Nanobody designs against the growth inhibitor PemK

The target was PemK from Alphaproteobacteria, possibly a single domain of it: MPLPAPRPGLVIGYEFLYREDAAAGRENAARPHPCAIVLVVGDHPGERVSVVAISHSPPAASAAHDYMRLTAADARQMGLDSGDHWVNLRDINSFDWPGYDLKPIAPGRSYVFGRMGRTAFERLVAALRARRGLKVLDRR

The starting nanobody was: EVQLVESGGGVVQPGGSLRLSCVASRITLSTLGMAWYRQTPGNQRDWLATIEFVGRTYYADSVKGRFTVSRDNAKNTVYLQMNSLRPEDTALYYCRDAFLQYWGQGTLVTVSS

Structure prediction before any mutation:
Amino acid sequence: MPLPAPRPGLVIGYEFLYREDAAAGRENAARPHPCAIVLVVGDHPGERVSVVAISHSPPAASAAHDYMRLTAADARQMGLDSGDHWVNLRDINSFDWPGYDLKPIAPGRSYVFGRMGRTAFERLVAALRARRGLKVLDRR
Amino acid sequence: EVQLVESGGGVVQPGGSLRLSCVASRITLSTLGMAWYRQTPGNQRDWLATIEFVGRTYYADSVKGRFTVSRDNAKNTVYLQMNSLRPEDTALYYCRDAFLQYWGQGTLVTVSS
Repeated sequence: MPLPAPRPGLVIGYEFLYREDAAAGRENAARPHPCAIVLVVGDHPGERVSVVAISHSPPAASAAHDYMRLTAADARQMGLDSGDHWVNLRDINSFDWPGYDLKPIAPGRSYVFGRMGRTAFERLVAALRARRGLKVLDRR
Repeated sequence: EVQLVESGGGVVQPGGSLRLSCVASRITLSTLGMAWYRQTPGNQRDWLATIEFVGRTYYADSVKGRFTVSRDNAKNTVYLQMNSLRPEDTALYYCRDAFLQYWGQGTLVTVSS
């Protein structure tokens, strides 16, 4: 499958590593997640990208402020299934495009789920701007 | 509604220095990626430098070692310090919000003898 050009709002299959996993010494994720590109640095070739992970797991009530819930319409527009989705606002993975952990969304399929709609992406950016304590993990 | 305003451009001799400023209104810069670009007539805008949301900096090879990007969160301002300027650095310089992709109006830098 051809590699996509990275751009803000693109939703890719990526083996995202959380801060807890990194603190435990793990270098690999258990499985890929839908991840939204939030930042692209530089010009092609050699872009560096930053991504946030999207998951089905609802946050604990004590951690709810660390997540942004996606509406069903948002999820559908970005190519996600009909389940519930939350964007993790605590952790960022940063890597040189295309990176070691970029994965097809299914065997023989594209790397791309879709793109965030403009409204959802603006909400995500606003939520990230309001954050304190973002953790950026460098990946290869 | 969001505005980015560049300033600090001017005419300078080769080997000289300038400090560009980018002031944002209606957004807070402290948690955003901000980038500097430049454009010469007939060409695409070229990326020069980025300061991202945790303060990391990145530079294009053409300016690495000569240009430094920084920010002052209290003033909601991002700077580009340009040293050892060359005639090929003559361009219109823009700042850009790297997330929402807002551009400023540009500030002109001319490097000539």

The starting site combined a hydrophobic strand, carrying target V38, L39 and V41, with a helix carrying target E122, V125 and R129. The binder's CDR2 lay along the strand and reached target L134 and V136, while CDR1 met target R129 and CDR3 touched both strand and helix. Framework W47 rested against target V41, G42 and D43.

All structures here were computed, and each verdict on binding came from a prediction about the interface, with nothing measured. Residues are numbered sequentially along each chain, not by an antibody scheme. Each design made substitutions in the best binder so far, called the reference, and was compared with it.

Design 1. T31L/A98L was predicted to strengthen binding and became the reference. In CDR1, position 31 gave up a hydrogen bond to the backbone of target R129 and found no steady partner. In CDR3, A98 had only grazed the target, whereas leucine packed against target L39. The added hydrophobic contact may have outweighed the lost bond, though neither substitution was tested alone.

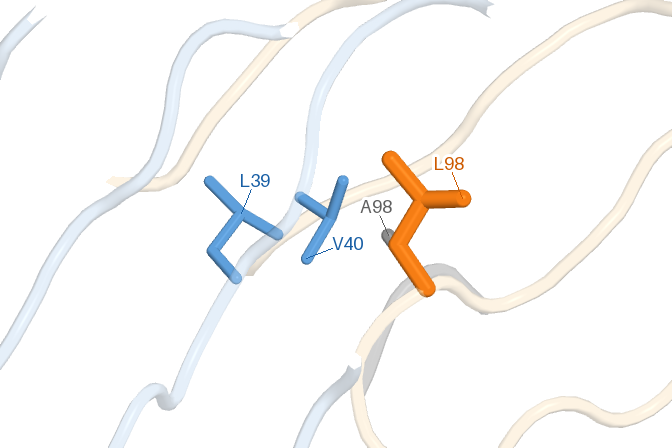
A98L beside target L39 and V40, with the old side chain gray, the new one orange and target residues blue. Here and below, any dashes link polar atoms that lie close in one sampled model; some don't hold up in repeat predictions, and the text doesn't count them.

Design 2. E52D/Q101Y underperformed in silico and was dropped. Both positions moved from glancing contact to packing, D52 in CDR2 against target L39 and Y101 in CDR3 against target P8. However, the binder's L29 and L32 let go of target R129, so losses elsewhere may have cancelled the local gains.

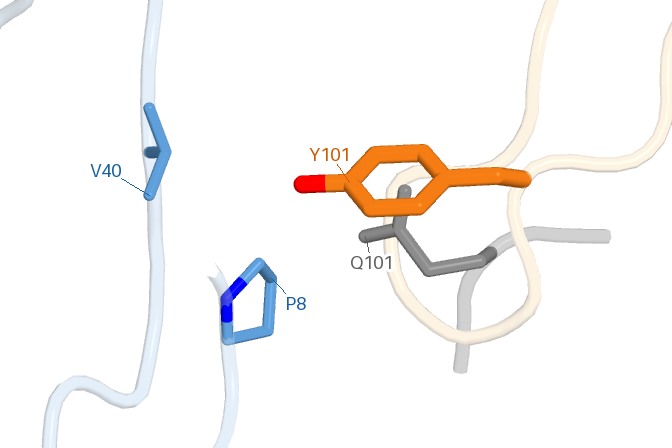
Q101Y with target P8 and V40.

Design 3. R56Y/Y58F/L100R brought a large predicted loss. In the reference, the binder's R56 formed a salt bridge with target D138, Y58 lay against target V41 and R48, and L100 against target E122 and V125. The variant could not be placed with confidence, so the responsible change remained unknown.

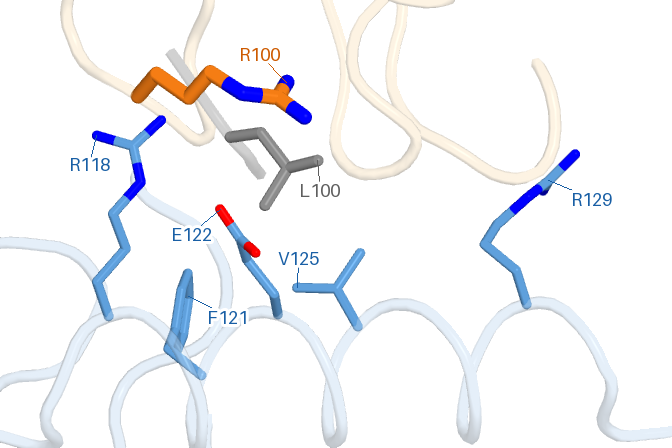
L100R with target R118, F121, E122, V125 and R129.

Design 4. R56L/Y58L/F99Y was predicted to be harmful. The pose shifted, position 56 lost its salt bridge, and L58 kept target V41 but not R48. In CDR3, F99 had covered target V38, L39 and V125; tyrosine instead lay against target F121 and hydrogen-bonded to target E122. That polar contact apparently did not repay the losses.

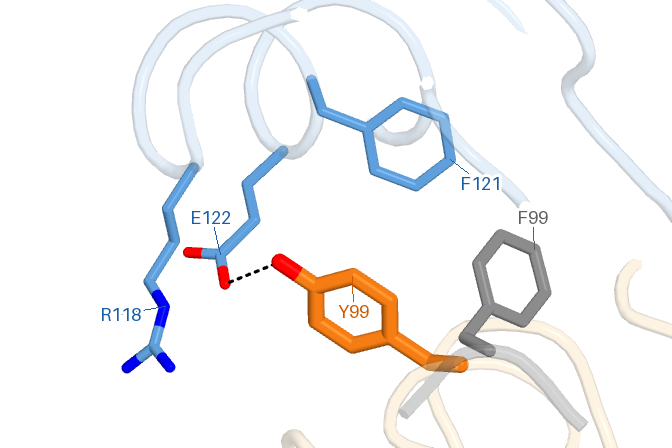
F99Y with target R118, F121 and E122, the old binder laid onto the new pose.

Design 5. L29V/L32I/L100Y was predicted to weaken binding. Both CDR1 leucines had leaned on target R129. In a shifted pose, V29 had no steady partner, I32 moved to target F121 and E122, and Y100 traded target E122 and V125 for R118. The binder's F53 also left target L39 and I92, a plausible cost in hydrophobic packing.

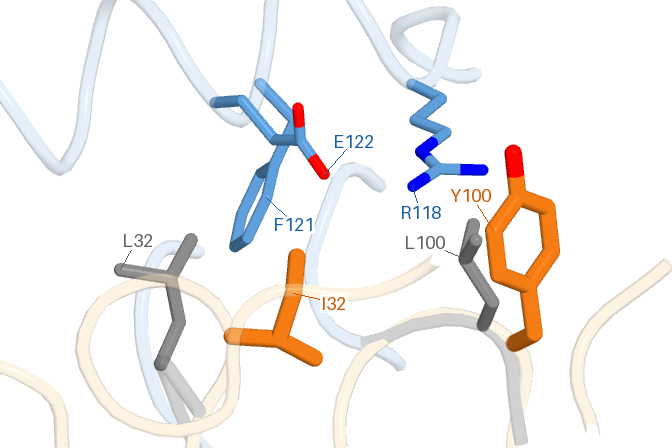
L100Y and L32I with target R118, F121 and E122, the old binder laid onto the new pose.

Design 6. V54L/R56S/Q101Y outperformed the reference in silico and replaced it. The pose shifted, with L54 meeting target L134 where valine had met V136, and Y101 lying against target R7 and P8. S56 lost the salt bridge but also escaped the like charge of target R48. The binder's L31 now engaged target V125 and R129, and L32 reached target P8. Broader nonpolar packing may explain the gain, and the salt bridge appeared dispensable.

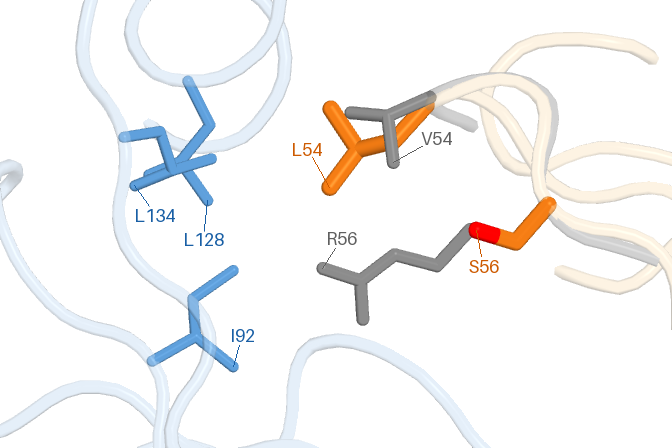
V54L and R56S with target I92, L128 and L134, the old binder laid onto the new pose.

Design 7. S30A/L98W was predicted to diminish binding sharply. The binder's S30 had only brushed target R129, and L98 now sat loosely by target P8, L39 and V40. No reliable complex emerged. Tryptophan may have been too bulky there, although the lost serine hydroxyl could also have mattered.

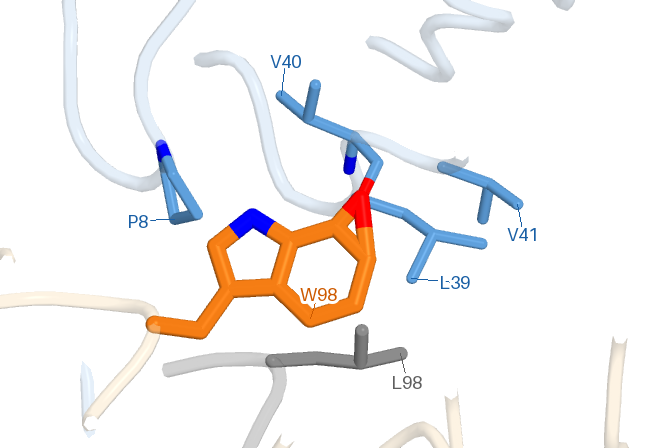
L98W with target P8, L39, V40 and V41.

Design 8. L32A/F53D/L54G underperformed badly in silico. The binder's L32 had covered target P8, L39, F121 and V125; F53 had covered target L39, V125, L128 and R129; and L54 had met target L134. Stripping these side chains and putting a carboxylate against a largely nonpolar patch probably explains why no trustworthy pose was found.

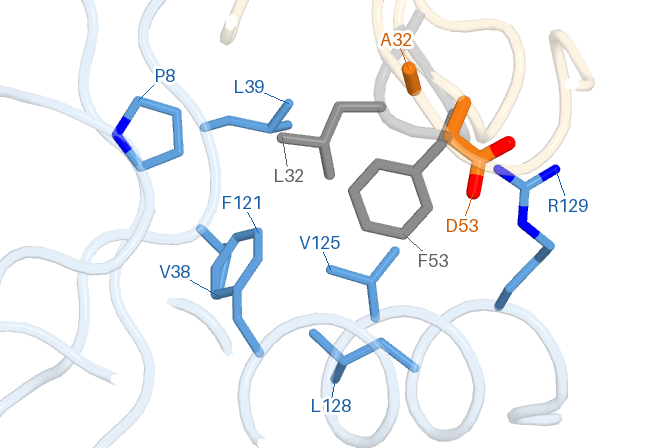
L32A and F53D with target L39, F121, V125 and L128, the variant laid onto the earlier pose.

Design 9. For T50L/L100W, the predicted loss was large. L50 in CDR2 touched target V41 just as threonine had, and W100 made firmer contact with target R118. CDR1 rearranged, with L32 leaving target P8 and V125 while new backbone hydrogen bonds formed. These contacts did not explain so steep a fall.

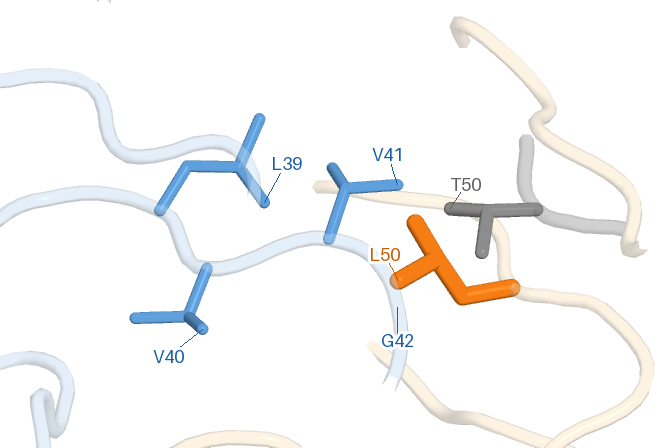
T50L with target L39, V40, V41 and G42.

Design 10. T28N/L98R was predicted to weaken binding. Position 28 in CDR1 stayed at the fringe, near target R118. R98 gained a hydrogen bond to the backbone of target V40, and CDR1 rearranged much as in design 9. Placing a charge by the hydrophobic strand may have cost more than that bond returned.

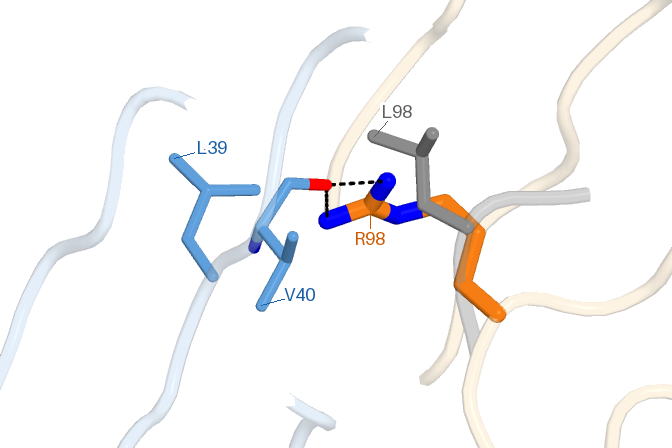
L98R with target L39 and V40.

Design 11. L32M/F53H/Y101N was predicted to be very harmful, and its placement was uncertain. Flexible methionine and polar histidine replaced the side chains covering target L39 and V125, while asparagine removed the ring from target R7 and P8. As in design 8, thinner hydrophobic cover was a likely cause.

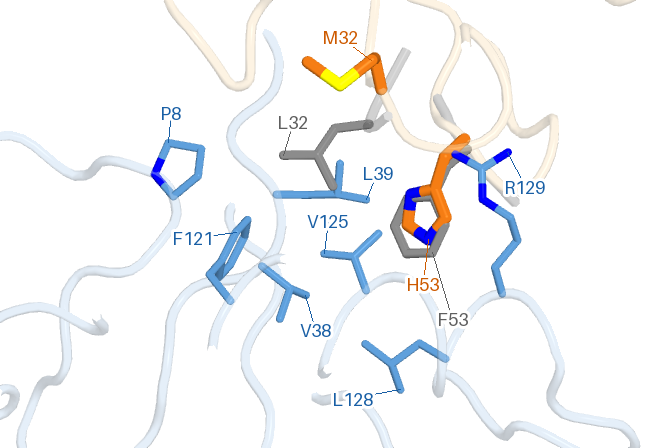
F53H and L32M with target L39, F121, V125 and L128, the variant laid onto the earlier pose.

Design 12. With L32S/Y58S/L98Y, binding was predicted to weaken greatly. Small, polar serines replaced the binder's leucine by target F121 and V125 and its ring on target V41, while position 98 again became aromatic. Lost packing or crowding could each have contributed, but there was no dependable pose to distinguish them.

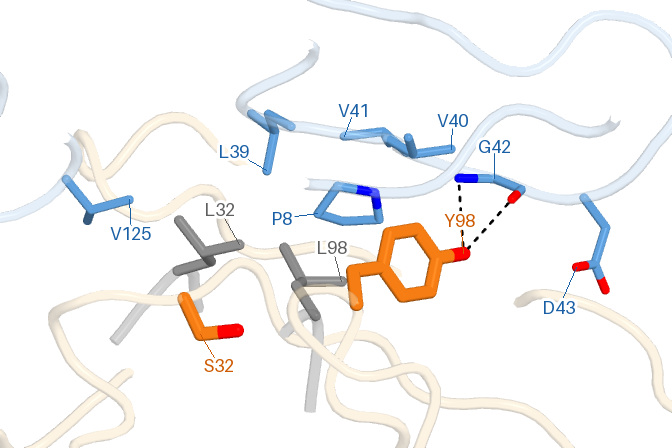
L98Y and L32S with target P8, L39, V41 and V125.

Design 13. L54V/F99Y was predicted to be harmless but no help, so the reference stayed. The shorter V54 lost target L134. Y99 kept target F121 and E122, gave up target R118 and hydrogen-bonded to E122. Either both changes mattered little or they offset each other.

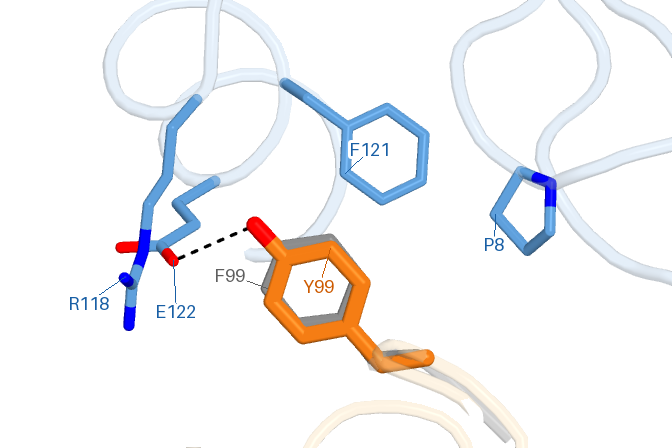
F99Y with target P8, R118, F121 and E122.

Design 14. L31T/T50D/F53K fell far below the reference in silico, with no credible pose. The binder's L31 had lain against target E122 and V125, and T50 against target V41. Aspartate now faced that valine, and lysine replaced the ring beside target L128 and R129. Charges on these nonpolar surfaces were probably costly, especially a positive one near arginine.

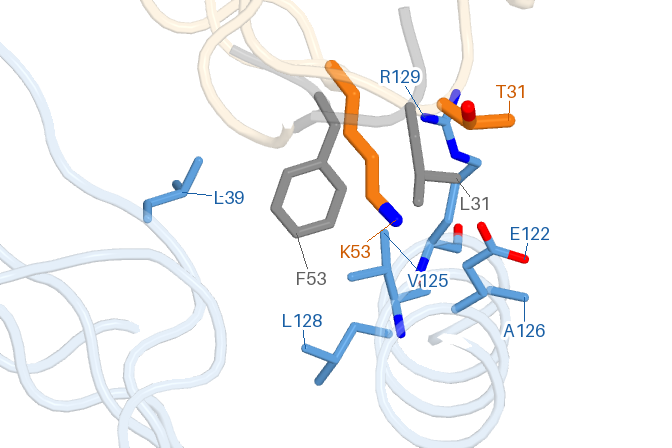
F53K and L31T with target L39, V125, L128 and R129, the variant laid onto the earlier pose.

Design 15. E52D/L54S/Y101G produced a severe predicted loss. D52 kept target L39, but S54 lost target L134 and G101 lost target R7 and P8. The pose shifted, and the binder's L31 and F53 left target V125. Since design 13 had tolerated losing the L134 contact, the missing ring at 101 was a reasonable, though unproven, suspect.

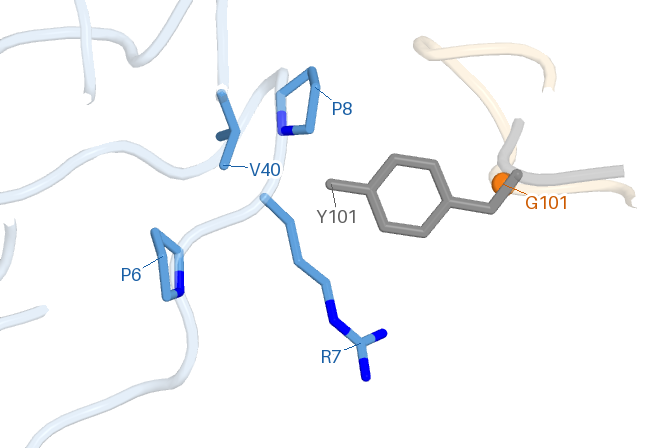
Y101G with target P6, R7, P8 and V40.

Design 16. R26K/L29V/E52D was predicted to boost binding and became the reference. In CDR1, K26 gained a backbone hydrogen bond to target R118, while position 29 remained without a steady partner. D52 kept target L39. The binder's S30 formed hydrogen bonds with target R129 and L31 reached target A126, although L32 left target P8 and V125. Similar rearrangements had accompanied losses in designs 9 and 10, so they did not fully explain this gain. E52D and L29V had also appeared in losing designs, showing how little a grouped result says about one substitution.

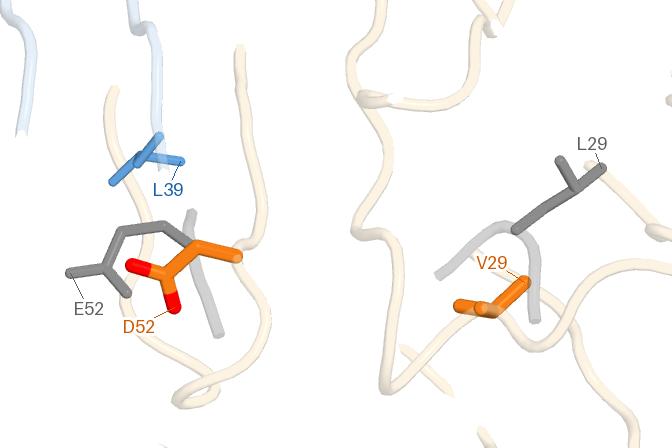
E52D and L29V with target L39.

Design 17. K26E/F53Y/F99L was predicted to be strongly harmful. E26 lost the bond to target R118. Y53 kept target L128 but lost target V38 and V125, perhaps because its hydroxyl suited that nonpolar patch poorly. The binder's F99 had nestled among target P8, R115, G117, R118 and F121, whereas leucine retained only F121, suggesting that this spot needed a broad ring.

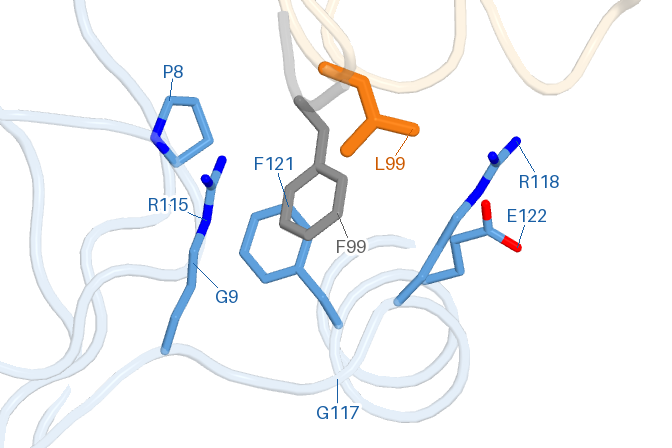
F99L with target P8, R115, G117, R118 and F121.

Design 18. I27T/L31R/Y101F underperformed by a wide margin in silico. T27 lost a marginal contact with target R118, and F101 preserved the packing against target R7 and P8. The binder's L31 had rested on target V125, A126 and R129; arginine abandoned that packing and brought a like charge near R129. Repulsion was a plausible cause, and the binder's K26 and S30 also lost their hydrogen bonds.

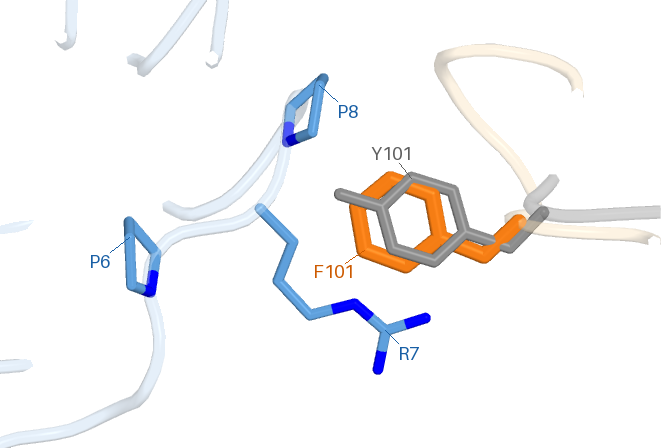
Y101F with target P6, R7 and P8.

Design 16 was the best overall, with a confidently modelled interface and a large predicted gain over the start. It carried T31L/A98L, V54L/R56S/Q101Y and R26K/L29V/E52D, giving this sequence: EVQLVESGGGVVQPGGSLRLSCVASKITVSLLGMAWYRQTPGNQRDWLATIDFLGSTYYADSVKGRFTVSRDNAKNTVYLQMNSLRPEDTALYYCRDLFLYYWGQGTLVTVSS

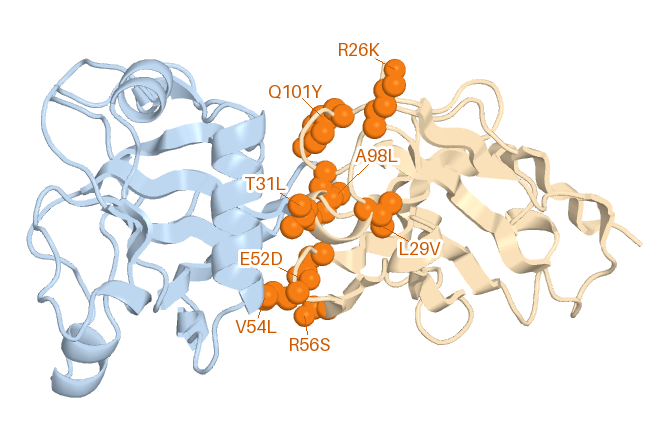
The final complex, with the target pale blue, the binder pale orange and side chains that differ from the start as orange spheres.

The predictions favored hydrophobic cover of the target's strand and helix, with hydrogen bonds around it. On the binder, that meant leucine at 31 against target V125 and A126, leucine at 32 against target F121, and phenylalanine at 53 against target V38, V125 and L128. It also meant aromatic rings at 99, by target R118 and F121, and at 101, by target R7 and P8. The binder's W47 and Y58 covered target V41, while the K26 backbone and S30 bonded to target R118 and R129. Leucine at 54 and the original salt bridge at 56 appeared less critical.

The predictions disfavored designs with small or polar replacements at binder positions 32, 53 and 101, a positive charge at 31, or an aromatic or charged residue at 98. Designs that replaced the binder's T50 or L100 also fared worse. Because substitutions always came in groups, these preferences remain inferences about a computed interface.